# Minibinder variants against a DUF4157 domain-containing protein

The target was a DUF4157 domain-containing protein from Gemmatimonadota.

Target sequence: MERSTTQHDAGFVARLVGSLIGRPVALPVDLVRRYPELGEARWRVGGLPPRVGGWCLGQRTVAGITLGRCIWLAPGARVAPELLLHELCHVRQFGRGRAFPFLYVWESLRRGYHQNRFEAEADAFARGVLAERPPA

Starting binder sequence: DDDLEDILYYLGVLLQQQYLRRVLEKNEDKEEIYEATDEAFEAPESEEELLKAAMKERLEILVDYGDDDDAKRAAEAALDEDSEEAFFAFFFLA

The predicted pose of the binder on its target:
Amino acid sequence: MERSTTQHDAGFVARLVGSLIGRPVALPVDLVRRYPELGEARWRVGGLPPRVGGWCLGQRTVAGITLGRCIWLAPGARVAPELLLHELCHVRQFGRGRAFPFLYVWESLRRGYHQNRFEAEADAFARGVLAERPPA
Amino acid sequence: DDDLEDILYYLGVLLQQQYLRRVLEKNEDKEEIYEATDEAFEAPESEEELLKAAMKERLEILVDYGDDDDAKRAAEAALDEDSEEAFFAFFFLA
């Protein structure tokens, strides 16, 4: 029987890199089939971005955060379609133009996270998709 | 790669949120600042103009109301250059 020392070294290095920028993840096939628009994003798990999002909200981490086309999910976060579609809406908001992060931050400063119009839009988007295509 | 640069830029903009919150909460003029900023974000007719206005307004707030002398000097230098490249470089390092 051959021991795979190379596999263990590669796994260790991958875990170190993943602790900083997260790791790519594939969504469950049935979710992507039901909601093919989720393919517009690059999905990652872990790393610093969810912690940065949490810090901005006074929490240790957030369940998901979107930066550009990339979405990070916190480790152990439930992969609920509502969360995924909410974050996808942010991908589309980033795609409208490079000013979006400034508008988002200003909205949060003025009205708070829960009254932020971009968060309300993302919630409405997710609920709209789920109303049309309920989970199986 | 290019994703990393964009990610750092976006993180920089988001992290500045806490400093801006502190600066604005300390100011008796914050409602005037909010109104002026809203007008600055509504006036532009293109995405390019909106981006420049947003970056410039952020730098002006830091110059006028900030309490970090190094950040104020950097923001003043970016405003003097008055270019998207200078504004972008400032926020990349935020």
């Amino acid at each position: 029987m051959e021991r795979s020392t190379t596999q263990h070294d590669a796994g260790f290095v991958a875990r170190l890199v993943g602790s900083l920028i997260g790791r790519p993840v594939a969504l469950p096939v049935d979710l992507v089939r039901r909601y093919p628009e989720l393919g517009e994003a690059r999905w990652r798990v872990g790393g610093l971005p969810p912690r940065v999002g949490g810090w901005c909200l006074g929490q240790r981490t957030v369940a998901g955060i979107t930066l550009g086309r990339c979405i990070w999910l916190a480790p152990g976060a439930r992969v609920a379609p509502e969360l995924l579609l909410h974050e996808l809406c942010h991908v589309r908001q980033f795609g409208r133009g490079r000013a979006f992060p400034f508008l988002y931050v200003w909205e949060s400063l003025r009205r708070g996270y829960h009254q932020n119009r971009f968060e309300a839009e993302a919630d409405a988007f997710a609920r709209g998709v789920l109303a049309e295509r309920p989970p199986a | 790669d290019d994703d990393l640069e964009d990610i750092l830029y976006y993180l920089g903009v988001l992290l500045q949120q806490q400093y801006l919150r502190r600066v604005l909460e300390k100011n008796e003029d914050k409602e005037e600042i909010y109104e002026a900023t809203d007008e600055a974000f509504e006036a532009p007719e293109s995405e390019e103009e909106l981006l420049k206005a947003a970056m410039k307004e952020r730098l002006e707030i830091l110059v006028d109301y900030g309490d970090d002398d190094d950040a104020k000097r950097a923001a003043e230098a970016a405003l003097d250059e008055d270019s998207e490249e200078a504004f972008f470089a400032f926020f990349f390092l935020a």

All structures and outcomes described here were computed, and none was measured.

## L51->I and A54->P

The variant with L51->I and A54->P ranked far worse than the starting design, the initial reference. In binder helix 3, L51 had rested against target R98, A99 and F102, and A54 against F102. The variant could not be placed confidently on the target. Proline disrupts helical hydrogen bonding and isoleucine branches close to the backbone, so either may have disturbed this patch.

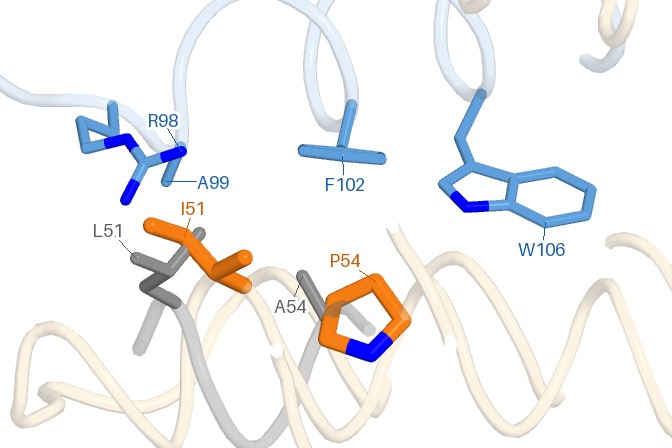
L51->I and A54->P near target R98, A99 and F102, with old side chains gray, new ones orange and target residues blue. Only one of the repeated predictions is pictured each time, with dashes for its possible hydrogen bonds; the description keeps to bonds found in a majority of the models.

## Q17->L and L20->F

Combining Q17->L with L20->F in binder helix 1 was predicted to impair binding severely. The original glutamine had touched target V105 and the leucine target L109. Although both replacements were hydrophobic, like those partners, no reliable complex emerged, leaving the cause unclear.

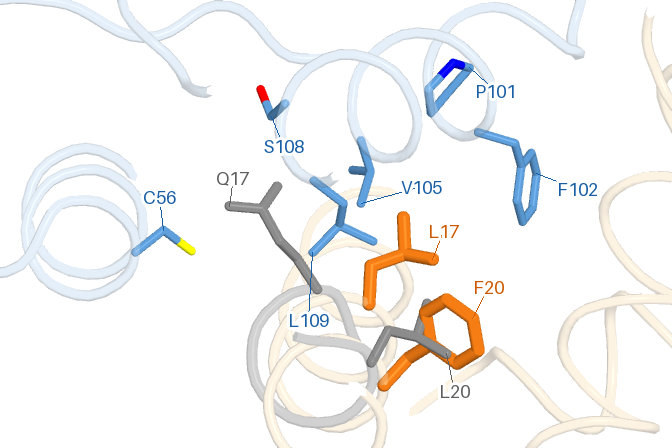
Q17->L and L20->F beside target V105 and L109.

## F41->V and F88->D

F41->V with F88->D came out far behind in the prediction. F41, in binder helix 2, had covered target L103 and W106, while F88, in helix 5, had leaned on target R98. No dependable binding arrangement was found. The loss of large nonpolar surfaces was a plausible cause, even though aspartate can pair with arginine.

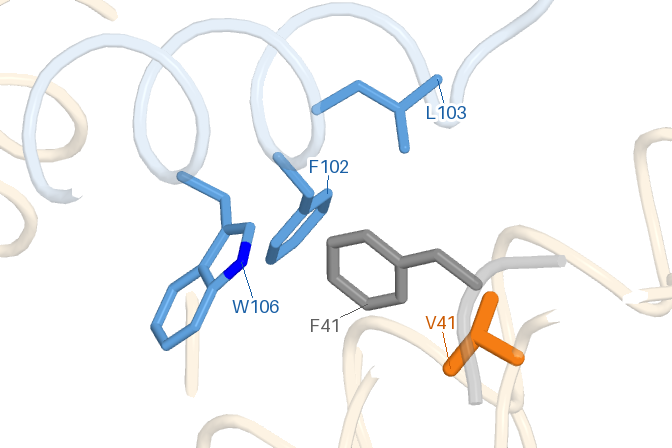
F41->V near target L103 and W106, with the variant laid onto the earlier design's pose.

## Y10->F and L11->P

With Y10->F and L11->P, the binder ranked far worse. In helix 1, Y10 had nestled among target L67, G68, F94 and P101, and L11 had met target V52 and L67. The variant's placement was uncertain. A proline within this helix was the likelier problem, but its effect was not separated from removal of the tyrosine hydroxyl.

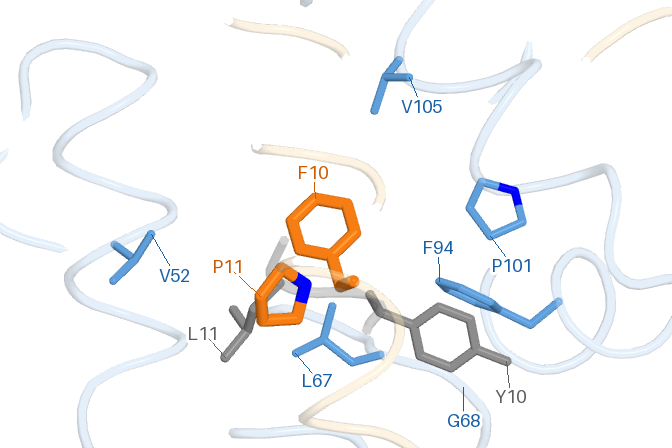
Y10->F and L11->P among target V52, L67, G68, F94 and P101.

## I33->H and L51->M

The pair I33->H and L51->M fell far behind the reference in the prediction. I33, in binder helix 2, had only grazed target W106, whereas L51 had lain against target R98, A99 and F102. No trustworthy complex was obtained. Flexible methionine may have filled leucine's place poorly, or the more polar histidine may have unsettled the binder's fold.

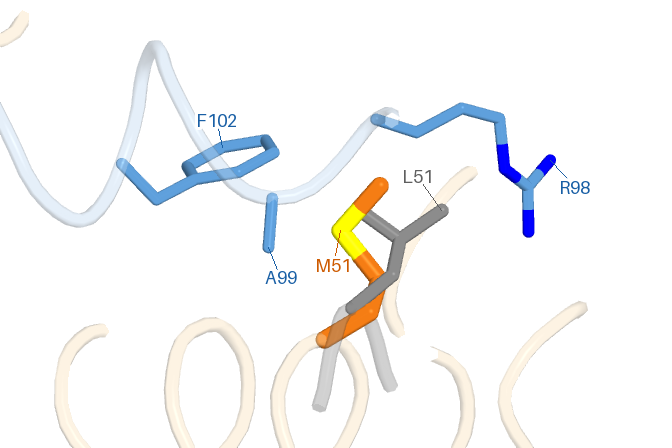
L51->M beside target R98, A99 and F102.

## Q18->K and R21->Q

Q18->K together with R21->Q was predicted to improve binding, and this variant became the reference. In binder helix 1, Q18 had hydrogen-bonded to the backbone of target W55 and C56. K18 kept the bond to W55 and still lay against that residue, a role suited to lysine's long nonpolar stem and charged tip. Q21 touched target L109 as R21 had. These contacts did not explain the gain.

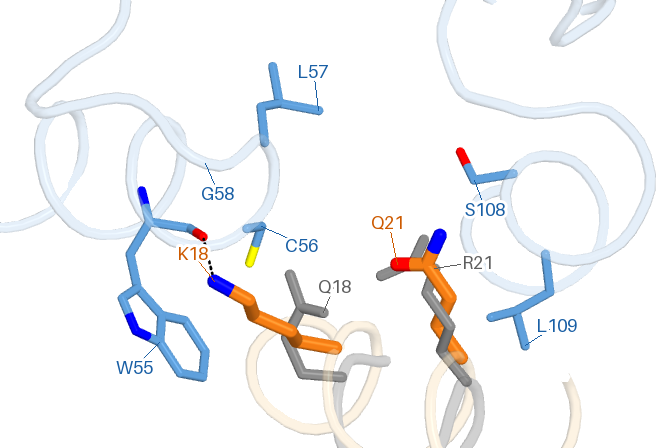
Q18->K and R21->Q near target W55, C56 and L109.

## L20->H and L51->V

Introducing L20->H and L51->V made the design rank far worse, and no convincing complex was modelled. Binder L20 had contacted target L109, and L51 the target patch of R98, A99 and F102. Histidine is more polar than leucine and valine is shorter, so hydrophobic packing may have suffered at either site.

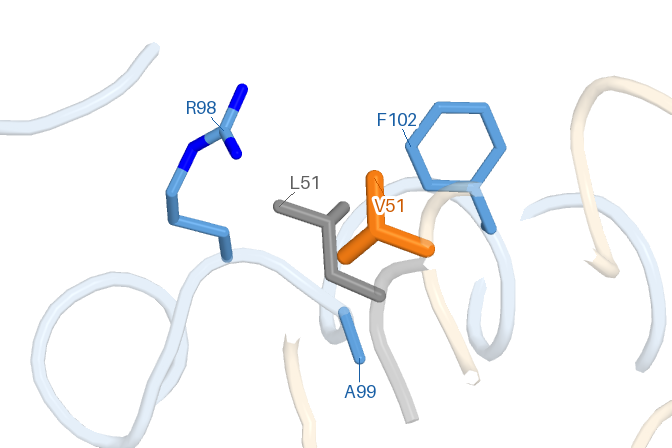
L51->V next to target R98, A99 and F102.

## Q17->N and K18->I

A large drop in predicted binding followed Q17->N and K18->I. Binder N17 retained target V105 and reached L109, while I18 touched target C56 but gave up lysine's hydrogen bond and packing with W55. Elsewhere, binder L14 gained target V52 and binder L20 lost L109. Isoleucine has no side-chain donor for a backbone carbonyl, which may have contributed.

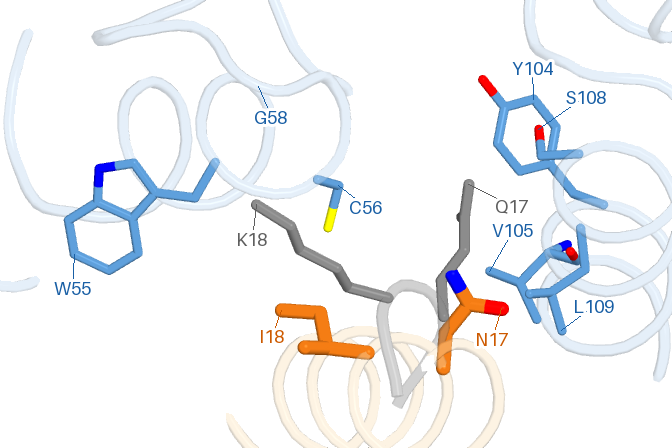
Q17->N and K18->I near target W55, C56, V105 and L109.

## T37->V and R58->F

The variant carrying T37->V and R58->F came out ahead in the prediction and became the reference. In binder helix 2, V37 met target W106 as threonine had, with a methyl replacing the hydroxyl. In helix 3, F58 kept arginine's contact with target F102 and added V105. Both mutations put nonpolar groups against a hydrophobic face of the target helix, a likely benefit that could not be assigned to either alone.

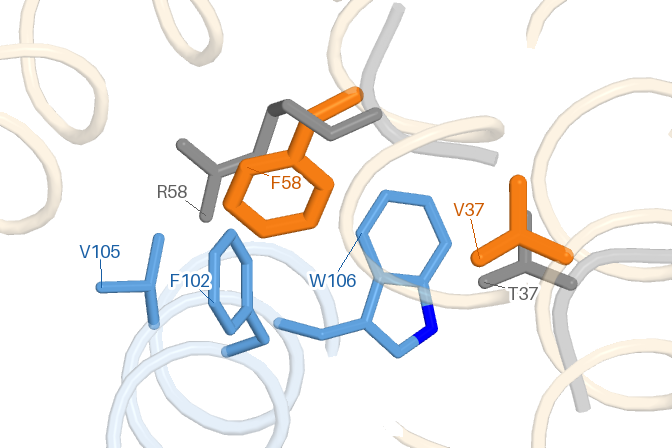
T37->V and R58->F against target F102, V105 and W106.

## Y34->E and E48->D

Y34->E and E48->D left the ranking essentially unchanged and were not kept. In binder helix 2, E34 preserved tyrosine's contacts with target W106 and R110 and added a salt bridge to R110. In helix 3, D48 brushed target R98, where E48 had had no consistent partner. The new charge pair may merely have offset the loss of the aromatic ring.

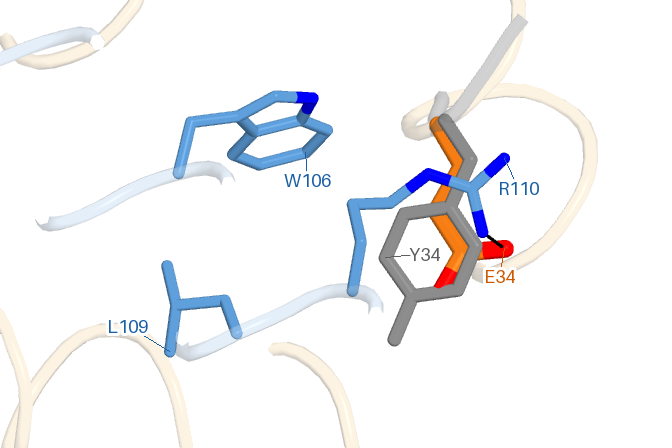
Y34->E beside target W106 and R110.

## L14->Y and Q17->E

The variant with L14->Y and Q17->E ranked about level with the reference, which was retained. Binder L14 had only skimmed the target, whereas Y14 settled against target I65, L67, P101, Y104 and V105. E17 kept target V105 and added L109. The broader contact brought no net predicted benefit, perhaps because placing a charge beside nonpolar residues carried a cost.

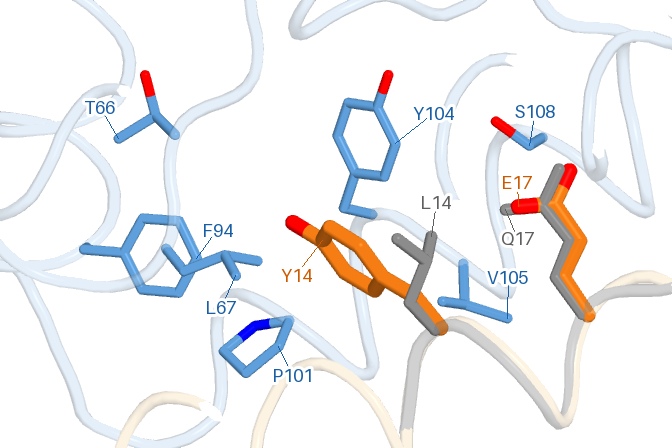
L14->Y and Q17->E near target L67, P101, Y104 and V105.

## L15->F and L50->W

Together, L15->F and L50->W were predicted to impair binding markedly. In binder helix 1, F15 kept target W55 but lost leucine's contact with V52. In helix 3, W50 extended from target A99 to F102 and L103. Meanwhile binder V13 lost target F102, and binder L24 lost target W106, suggesting that the larger rings displaced other parts of the interface.

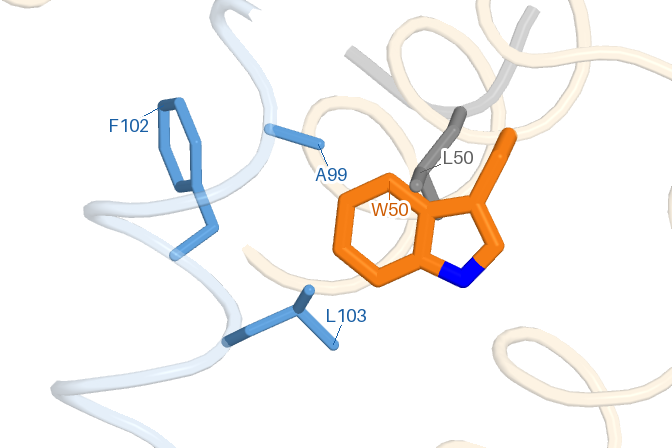
L50->W beside target A99, F102 and L103.

## Q17->M and E47->L

Q17->M paired with E47->L ranked far worse. Binder M17 reached target P101 and F102 in addition to V105. In helix 3, E47 had rested on target loop residue G97, whereas L47 made only glancing contact with R96 and A99. Binder D3, L14 and L50 gained contacts, but Y9, V13 and L15 lost target F102, P101 and V52, respectively. The binder appeared to have shifted, possibly because leucine suited the loop's polar backbone poorly.

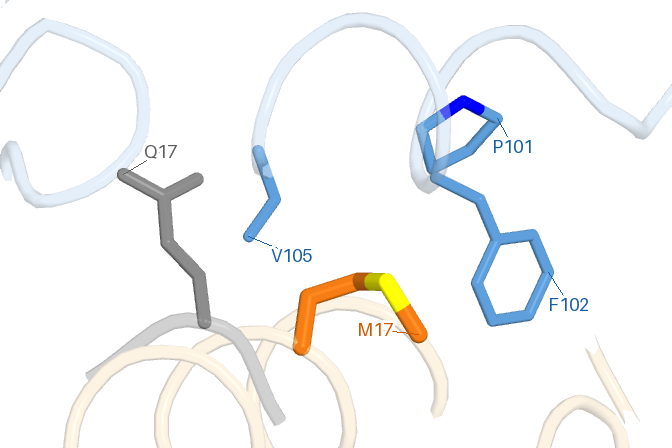
Q17->M near target P101, F102 and V105, with the old binder laid onto the new pose.

## V13->I and K30->R

With V13->I and K30->R, the design ranked better and replaced the reference. In binder helix 1, I13 met target P101 and F102 as valine had, while neither lysine nor arginine at binder position 30 had a consistent target partner. Isoleucine's extra carbon may have filled the space more snugly, although an indirect effect of R30 was not excluded.

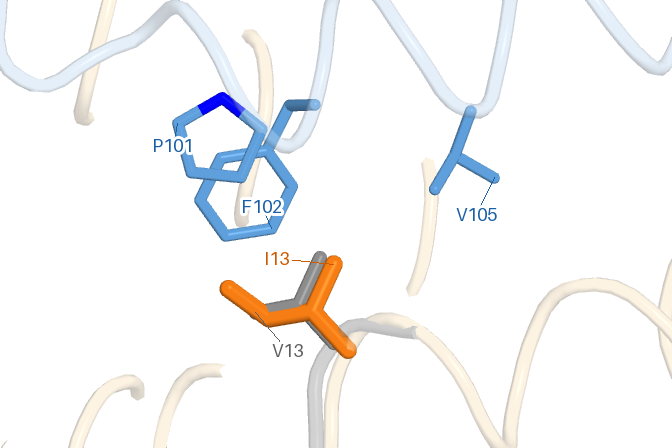
V13->I against target P101 and F102.

## L51->V and A54->G

The combination of L51->V and A54->G came out behind in the prediction. Binder V51 kept target R98 and A99 but no longer reached F102, which G54 hardly contacted. Binder F41 picked up F102 and D3 gained target R42, while L11 lost target P49 and L24 lost W106. The smaller residues probably left F102 less well enclosed, and glycine may also have loosened helix 3.

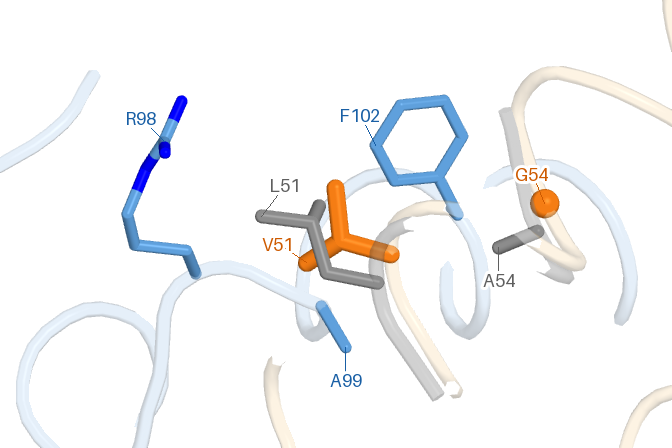
L51->V and A54->G near target R98, A99 and F102.

## Y10->M and V37->F

Y10->M and V37->F put the variant far behind in the prediction. Binder M10 retained target L67, G68 and F94 but lost tyrosine's contact with P101. F37 still touched target W106, but binder L24 no longer did. Methionine may have underfilled one site, or phenylalanine crowded the other.

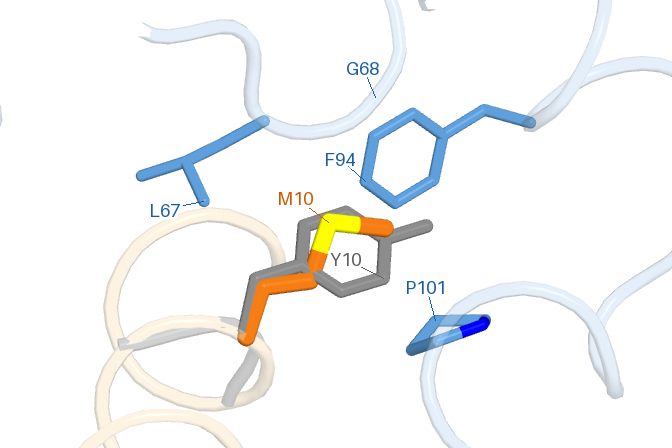
Y10->M among target L67, G68, F94 and P101.

## Final design

The best design carried V13->I, Q18->K, R21->Q, K30->R, T37->V and R58->F. It ranked far better than the start, and its interface was predicted with confidence.

Final binder sequence: DDDLEDILYYLGILLQQKYLQRVLEKNEDREEIYEAVDEAFEAPESEEELLKAAMKEFLEILVDYGDDDDAKRAAEAALDEDSEEAFFAFFFLA

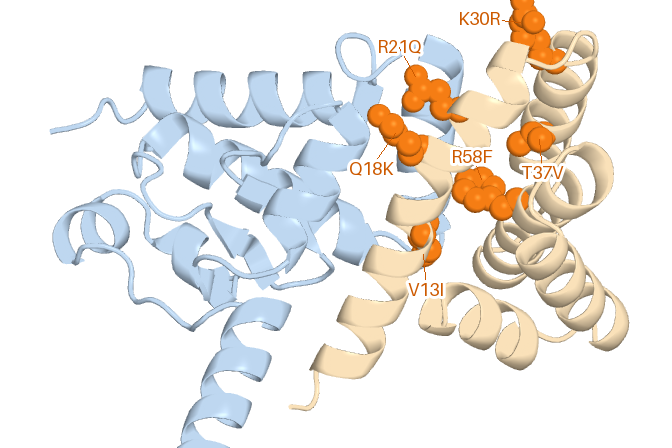
The whole final complex, with the target pale blue, the binder pale orange and side chains that differ from the start as orange spheres.

## What the predictions favored

The predictions favored close nonpolar packing along the target helix bearing P101, F102, V105, W106 and L109. Binder Y9, I13, L51, A54, M55, F58 and F91 surrounded target F102. Binder L24, Y34, V37 and F41 covered target W106, and L20 met L109. The preferred designs had leucine at 20 and 51, a medium-sized branched side chain at 13 and 37, alanine at 54 and an aromatic ring at 41 and 58. Binder helix 1 also supplied tyrosine at 10 for target L67, F94 and P101, and aliphatic I7, L11 and L15 for the surface formed by target W72, V52 and W55.

Polar side chains suited the edges. Binder K18 hydrogen-bonded to the backbone of target W55, and E47 to that of R98 and A99. Binder D38 and E84 formed salt bridges with target R110 and R98, respectively. Glutamine served at binder positions 17 and 21.

Because mutations were always paired, individual preferences remained inferences. The predictions argued against proline or glycine in the contacting helices, replacing L51, bulkier rings at 15, 20, 37 or 50, and purely nonpolar side chains at 17, 18 or 47. Added contacts did not by themselves improve predicted binding, and the variants that advanced largely preserved the existing packing.